# Side-chain changes in a minibinder against a Glycomyces DUF1349 protein

The target is a DUF1349 domain-containing protein from Glycomyces. Its binding site consists mainly of strands and loops bearing a mixture of hydrophobic, polar and charged side chains.

Target sequence: MITPYFEIKTTFTRSAGSEQLREHVYIYGLELEGDGEIAMRFRPEHRHQHAEASLTIRVDESNWIKTGAEYLGGQHLVSTVTTREHTNWSLSPVDTESDEIWLRLIRAGGTITVAHADDGVDYTTIASTYLPGGVPVMAGIASTRPVHESFWDAAQDLDIDVD

Starting binder, a helical design of 86 residues: SAFLDKQIDRIDKLIDELEETGKVTDDMLDELEDIINQLIDYTDDEAKKKRAEFYAEVLEQVKKSKSVDDLYNLLNSVLNFVVFNL

Folding the sequences together gives this model.
Amino acid sequence: MITPYFEIKTTFTRSAGSEQLREHVYIYGLELEGDGEIAMRFRPEHRHQHAEASLTIRVDESNWIKTGAEYLGGQHLVSTVTTREHTNWSLSPVDTESDEIWLRLIRAGGTITVAHADDGVDYTTIASTYLPGGVPVMAGIASTRPVHESFWDAAQDLDIDVD
Amino acid sequence: SAFLDKQIDRIDKLIDELEETGKVTDDMLDELEDIINQLIDYTDDEAKKKRAEFYAEVLEQVKKSKSVDDLYNLLNSVLNFVVFNL
């Protein structure tokens, strides 16, 4: 069976009121026809890869969410950005005893849920938002820089479940 | 905006230099400080301004550590902020 994963170069449009930038965002993942979820383990020994990689669900250039781990100032932070006509963002401090951060994006109809766990099992919802349901979306790892070796290291921790 | 495109190019150049040399130099830190200060001045949303000020605080820590990983993490965070939030 051929893996459904693909690499594409695409565009994310920034929030309303900002002039559009010519940006290229690289997505490694698959098309998600309906409901499903995508999860990734962010590990401290792969910090460069974590800095470059985020989980994303993208309907189109103006309707998307991304979430990722940041390691700044001695803190583990989860950064979540959602765009739907306007861009909204949050930065959530998290504690982890293993220095691992597990993130999950869950699509159920038009509802996108962001969840975090420090053990890959006991997830806690940290955000919920709307993206248009009933249409195919791109789901995977996103990067704002050209694909290179450290991006692919992050991709090995990716897990996508389709319903 | 031409301003944001300029900052993205500056950040990309710093990331490229850090990856190529594996060294944290005072010139790189000064450049990033100027970028962050210009983003603070550019941003009129209070929450976004506080976020950019947080990056300035982290930069002061990186100046002390001179850690390649710390600078790399900060550069990518600032780049993502400009690309996805501004």

The target's strands present L72, L77, W89 and L91 alongside the acidic E70, as well as W64 and K66. Its loops contribute H24, V25, H48, T144 and R145.

All structures here are computed, and every outcome rests on a prediction of the interface rather than a measurement. Each trial makes changes to the template, the best binder so far, and is compared with it.

## Trial 1: Q61E and F84Y

The variant with Q61E and F84Y performs on a par with the template in silico, and neither change is kept. In binder helix 3, Q61 only grazes target G73 and G74, and glutamate finds no lasting partner. In the binder's C-terminal loop, Y84 retains the phenylalanine's packing against target V25, W64, K66 and T144 but loses F12 and V81. The shared aromatic ring may explain the similar result.

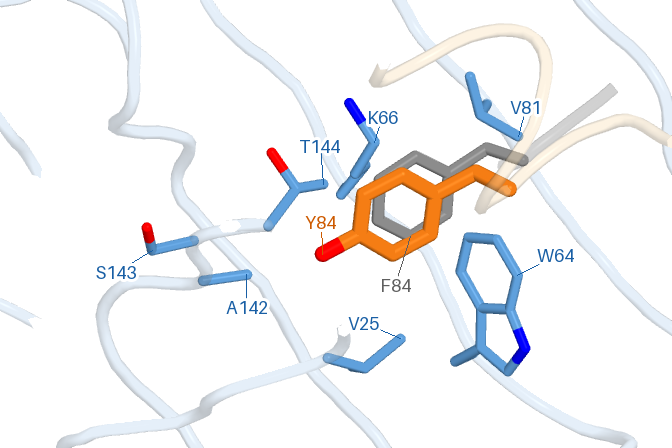
F84Y is shown with the old side chain in gray, the new one in orange, and target residues including V25, W64, K66 and T144 in blue. Throughout, dashed lines are the polar contacts of just the one model drawn; only those that persist from model to model count as bonds in the text.

## Trial 2: E19R and F54S

Combining E19R with F54S leaves performance in silico about level, so the template stands. In binder helix 1, E19 forms a salt bridge with target R145; arginine puts a like charge there but gains a hydrogen bond and packing with target H148. In helix 3, the small S54 gives up the phenylalanine's contact with target L72. The gains may offset the losses, although this pair cannot separate them.

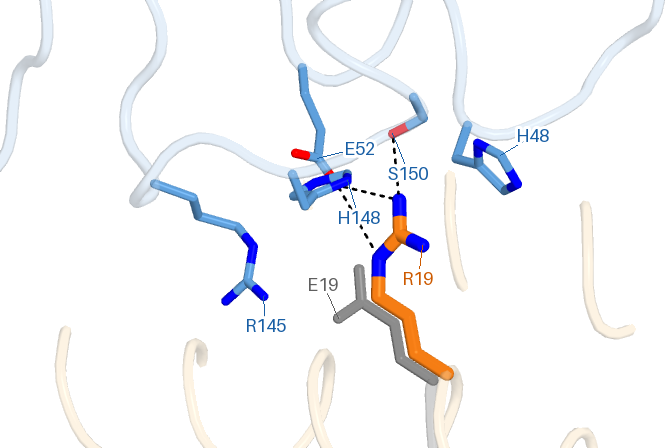
E19R is shown with target E52, R145 and H148.

## Trial 3: D5L and R51K

With D5L and R51K, the binder roughly matches the template in silico, and both changes are dropped. L5 in helix 1 rests against target L21, which aspartate only brushes. In helix 3, the shorter K51 keeps target W89 but loses arginine's salt bridge to E70 and its packing against L91. Binder F54 picks up target L91, perhaps compensating in part.

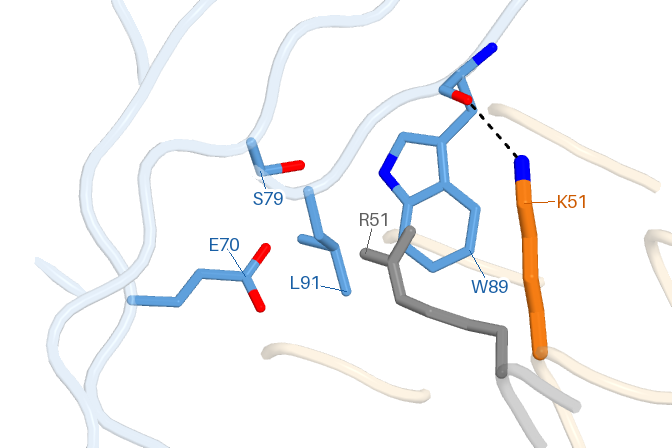
R51K is shown with target E70, S79, W89 and L91.

## Trial 4: D69E and N73S

D69E and N73S together outperform the template in silico and are carried forward. Both lie in binder helix 4. D69 hydrogen-bonds to target H48, whereas the longer E69 packs against it. N73 makes only glancing contacts, but S73 lies against target H48 and hydrogen-bonds to the backbone of target Y71. A compact hydroxyl side chain plausibly fits here better than an amide, though neither change is tested alone.

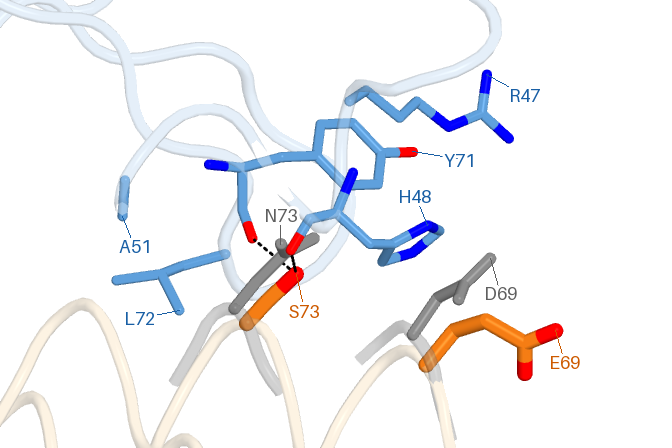
N73S and D69E are shown with target H48, Y71 and L72.

## Trial 5: K48A and F84Y

The pairing of K48A and F84Y underperforms in silico and is set aside. Binder position 48, in helix 3, has no persistent target contact with either side chain. Y84 meets target V25, W64, K66 and T144, just as F84 does in this template. These nearly unchanged contacts do not explain the decline.

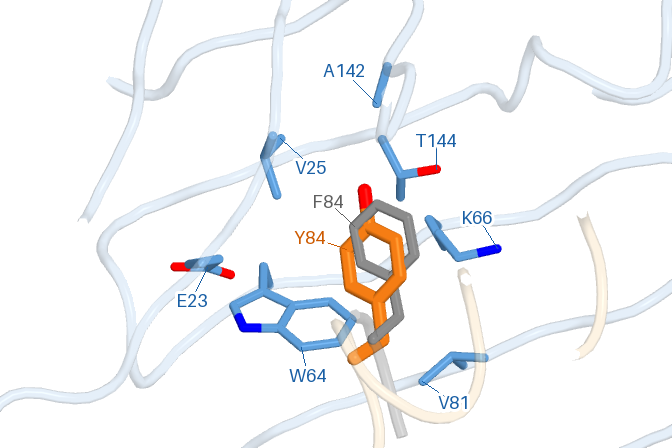
F84Y is shown among target V25, W64, K66 and T144.

## Trial 6: D70S and F84E

A binder carrying D70S and F84E underperforms in silico, leaving the template in place. In helix 4, S70 loses the aspartate's hydrogen bond to target H48. Binder E84 gains a salt bridge with target K66 but leaves V25. The binder also moves, breaking the salt bridge from its R51 to target E70 and the hydrogen bond from its Y72 to target E52. These losses may outweigh the new charge pair.

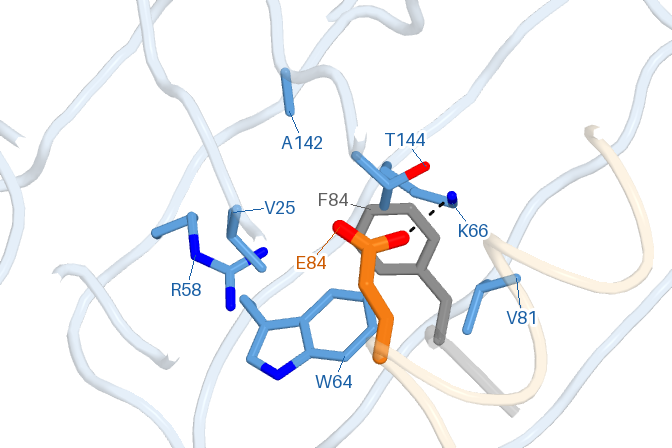
F84E is shown with target V25, W64, K66 and T144.

## Trial 7: L4M and L86F

With L4M and L86F, the design outperforms the template in silico and replaces it. In helix 1, M4 loses the leucine's packing against target L21. At the binder's C-terminus, L86 only skims target R14 and L21, while F86 makes a backbone hydrogen bond to target R22. Elsewhere, binder F54 gains target L77, and binder V58 regains target L72. The benefit may therefore be indirect, arising from better seating of the tail and helix 3.

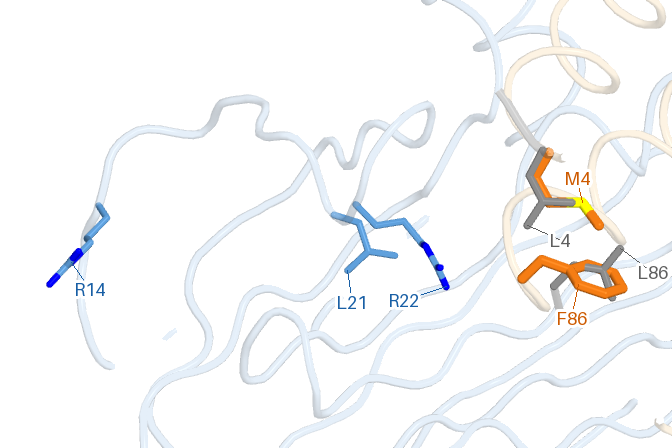
L86F and L4M are shown with target R14, L21 and R22.

## Trial 8: D16Y and F84R

The combination of D16Y and F84R outperforms the template in silico, and both changes are adopted. Locally, each removes contacts. Y16 in helix 1 forfeits the aspartate's salt bridge to target R145. R84 only brushes target V25 and K66, giving up the aromatic packing and a backbone hydrogen bond to target R22.

The binder settles into a different position, in which its D12 and I15 also leave target R145. In helix 3, F54 now reaches target W89, and Y55 both packs against and hydrogen-bonds to target E70. A reasonable inference is that closer engagement of helix 3 is worth more than the contacts surrendered, but either change could drive the movement.

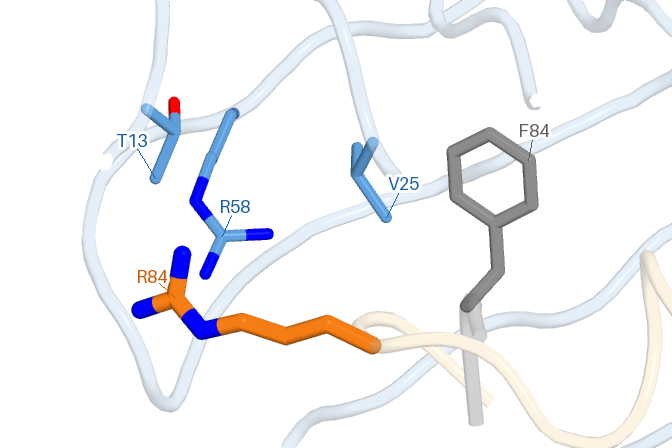
F84R is shown with target T13, V25 and R58, with the old binder laid onto the new pose.

## Trial 9: A52L and R84Y

Introducing A52L and R84Y yields a design that underperforms in silico and is not kept. Binder position 52, in helix 3, has no stable target contact before or after. Y84 restores aromatic packing against target V25, W64, K66, V81 and T144. However, the binder shifts, separating its F54 from target W89 and its Y55 from target E70. This suggests that seating a ring in the tail competes with seating helix 3.

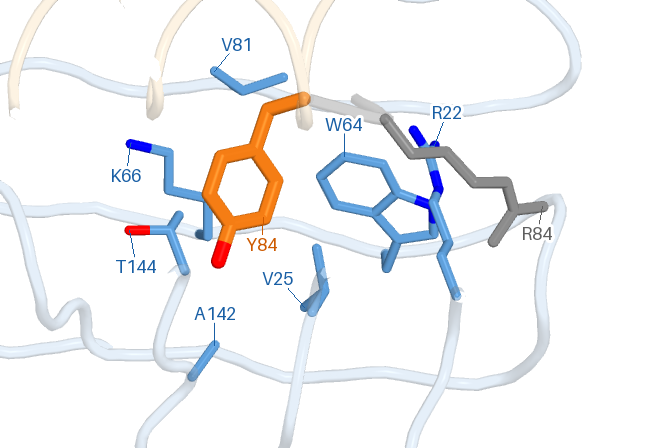
R84Y is shown with target V25, W64, K66 and V81, with the old binder superimposed on the new pose.

## Trial 10: L79F and R84Y

L79F with R84Y underperforms in silico, so the template is retained. In helix 4, F79 keeps the leucine's contact with target T144 and adds H24, while binder Y84 lies against target V25, K66, A142 and T144. Meanwhile, binder Y55 stops packing against target E70, and binder N80 loses hydrogen bonds to target S54 and K66. The added rings appear to come at the expense of well-placed polar contacts.

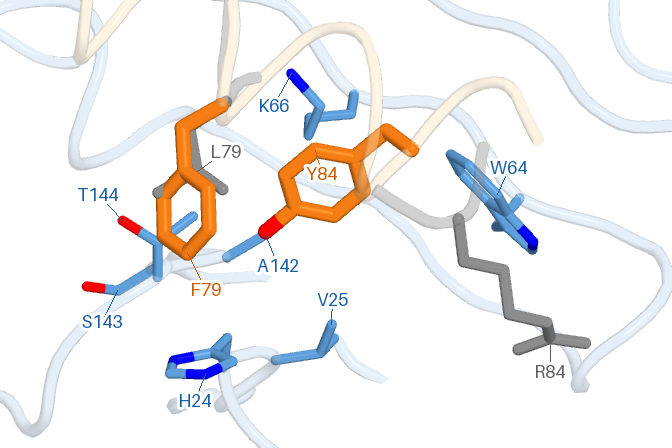
R84Y and L79F are shown with target H24, V25, K66 and T144, with the old binder overlaid on the new pose.

## Trial 11: K48A and R84Y

The variant bearing K48A and R84Y underperforms by a wide margin in silico and is discarded. Binder position 48 stays peripheral, grazing target T87 as lysine and W89 as alanine. Y84 settles against target V25, W64, K66 and A142, while binder F54 and Y55 again lose target W89 and E70, respectively. That exchange fits the direction of the result but does not account for its size.

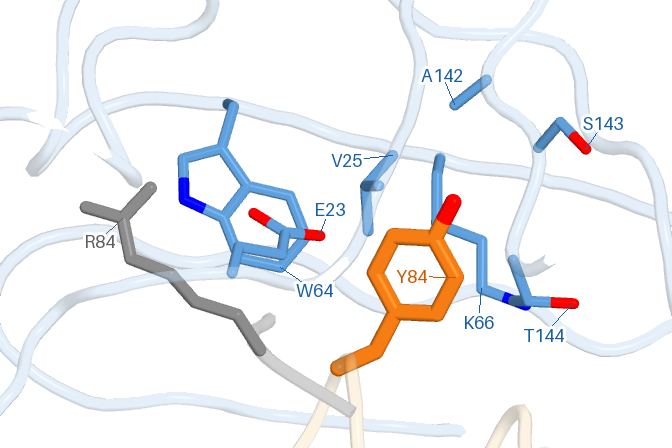
R84Y is shown with target V25, W64, K66 and A142, with the old binder placed on the new pose.

## Trial 12: A47D and L79F

Together, A47D and L79F underperform severely in silico, and neither is adopted. In the template, A47 of helix 3 lightly contacts target T87, N88 and W89, and binder L79 rests against target T144. The variant cannot be placed reliably on the target, so its contacts are unknown. A new charge beside tryptophan and extra bulk in helix 4 might jointly disturb the fit, but this is conjecture.

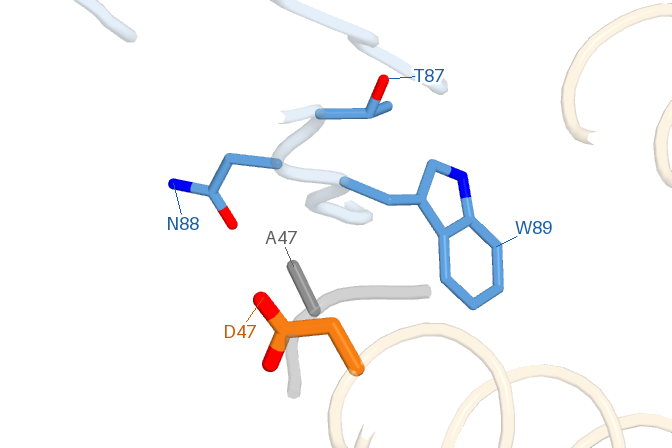
A47D is shown with target T87, N88 and W89.

## Trial 13: D12E and R84Y

With D12E and R84Y, the binder greatly underperforms in silico, and the template remains. D12 in helix 1 hydrogen-bonds to target H24, whereas the longer E12 scarcely contacts it: conserving charge does not conserve geometry. Y84 packs against target V25, W64 and K66, and binder F54 and Y55 once more part from target W89 and E70. Losses in both helices may contribute.

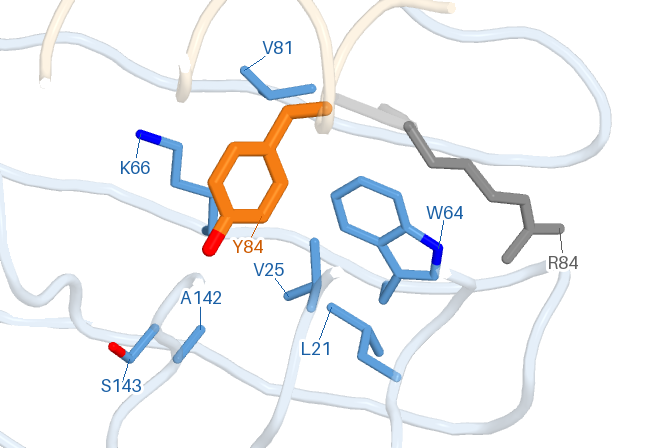
R84Y is shown with target V25, W64 and K66, with the old binder aligned to the new pose.

## Trial 14: A47D and R84Y

The design combining A47D and R84Y underperforms in silico and is not carried forward. D47 packs against target W89 more closely than alanine does, so aspartate can be accommodated there. Y84 engages target V25, W64, K66 and V81. As the binder repositions, its F54 loses target W89 and its Y55 loses target E70, again consistent with competition between the tail and helix 3.

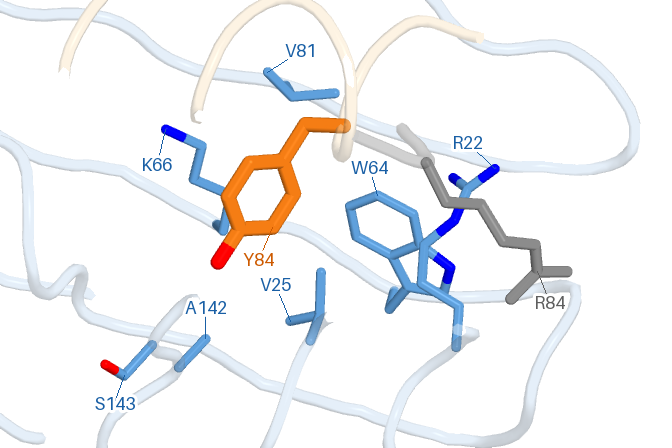
R84Y is shown with target V25, W64, K66 and V81, with the old binder laid over the new pose.

## Trial 15: E19A and Y55R

E19A paired with Y55R underperforms heavily in silico, leaving the template unchanged. No dependable bound arrangement emerges, so any explanation rests on the old contacts. Alanine cannot maintain the salt bridge from binder E19 to target R145. Arginine could in principle pair with target E70, but may not reproduce the way binder Y55 hydrogen-bonds to it while covering target L72. Either change could be responsible.

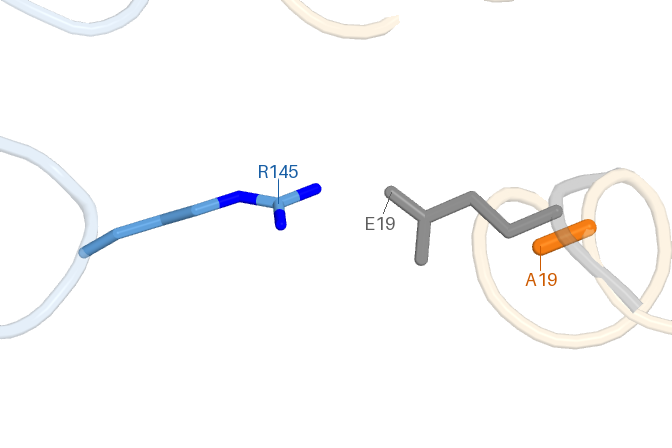
E19A is shown with target R145, with the variant laid onto the earlier design's pose.

## Trial 16: K50M and N76D

A variant with K50M and N76D underperforms by a large margin in silico and is dropped. In helix 3, K50 only brushes target W89, and M50 has no consistent contact. In helix 4, N76 hydrogen-bonds to the backbone of target H48 and lies against target E52. Aspartate loses that bond and sets a negative charge beside the target's glutamate. Repulsion and the loss of a hydrogen-bond donor are a likely explanation, although N76D is not isolated.

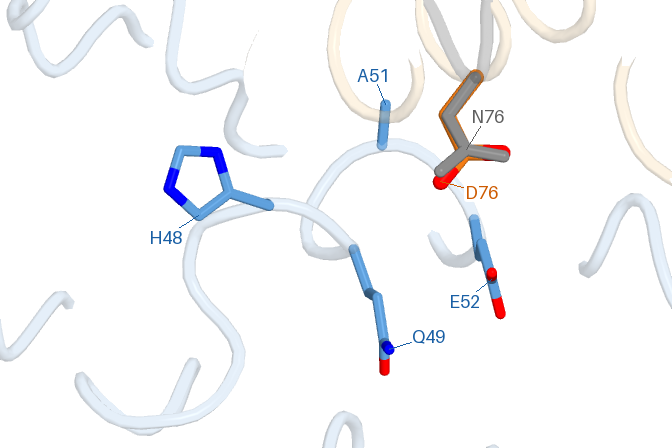
N76D is shown with target H48, Q49, A51 and E52.

## The final design: L4M, D16Y, D69E, N73S, F84R and L86F

The best design is that of trial 8, which also inherits the changes from trials 4 and 7. It far outperforms the starting binder in silico, and its interface is predicted with confidence.

Final sequence: SAFMDKQIDRIDKLIYELEETGKVTDDMLDELEDIINQLIDYTDDEAKKKRAEFYAEVLEQVKKSKSVEDLYSLLNSVLNFVVRNF

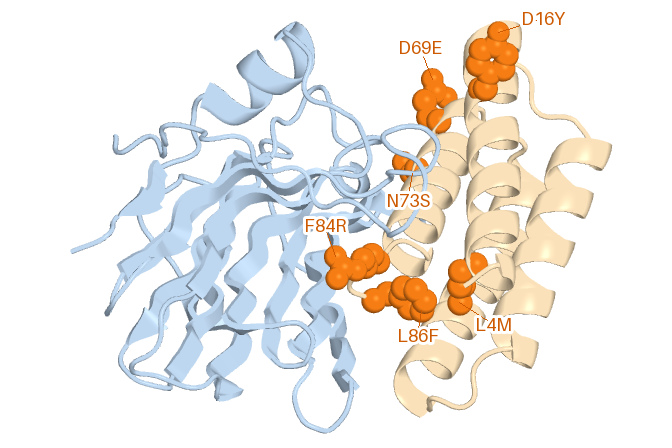
The whole final complex is shown with the target in pale blue, the binder in pale orange, and side chains that differ from the start as orange spheres.

## What the predictions favor

The predictions favor an interface carried by binder helices 3 and 4, though paired changes leave individual preferences as inferences. In helix 3, aromatic F54 covers target L72, L77, W89 and L91, with hydrophobic binder V58 and L74 also meeting target L72. Target E70 is served by a cation at binder position 51 and hydroxyl groups at positions 55 and 77. The tolerance of F54S and R51K is seen only on the starting template.

Along helix 4, the models favor glutamate at 69 and a small serine at 73 beside target H48, with neutral, hydrogen-bonding amides at 76 and 80. Aliphatic binder L79 and V83 meet target T144. Helix 1 adds acidic support, with D12 bonding to target H24 and E19 pairing with target R145.

The predictions argue against an acid at binder position 76, near target E52, and give no support to glutamate at 84, phenylalanine at 79, aspartate at 47 or alanine at 48. Once binder Y16 is present, they favor a lightly engaged arginine at 84 over tyrosine: every R84Y variant gains local packing, loosens the contact between binder Y55 and target E70, and underperforms in silico. Extra packing around target V25 and W64 is thus predicted to be a poor trade when it unseats helix 3.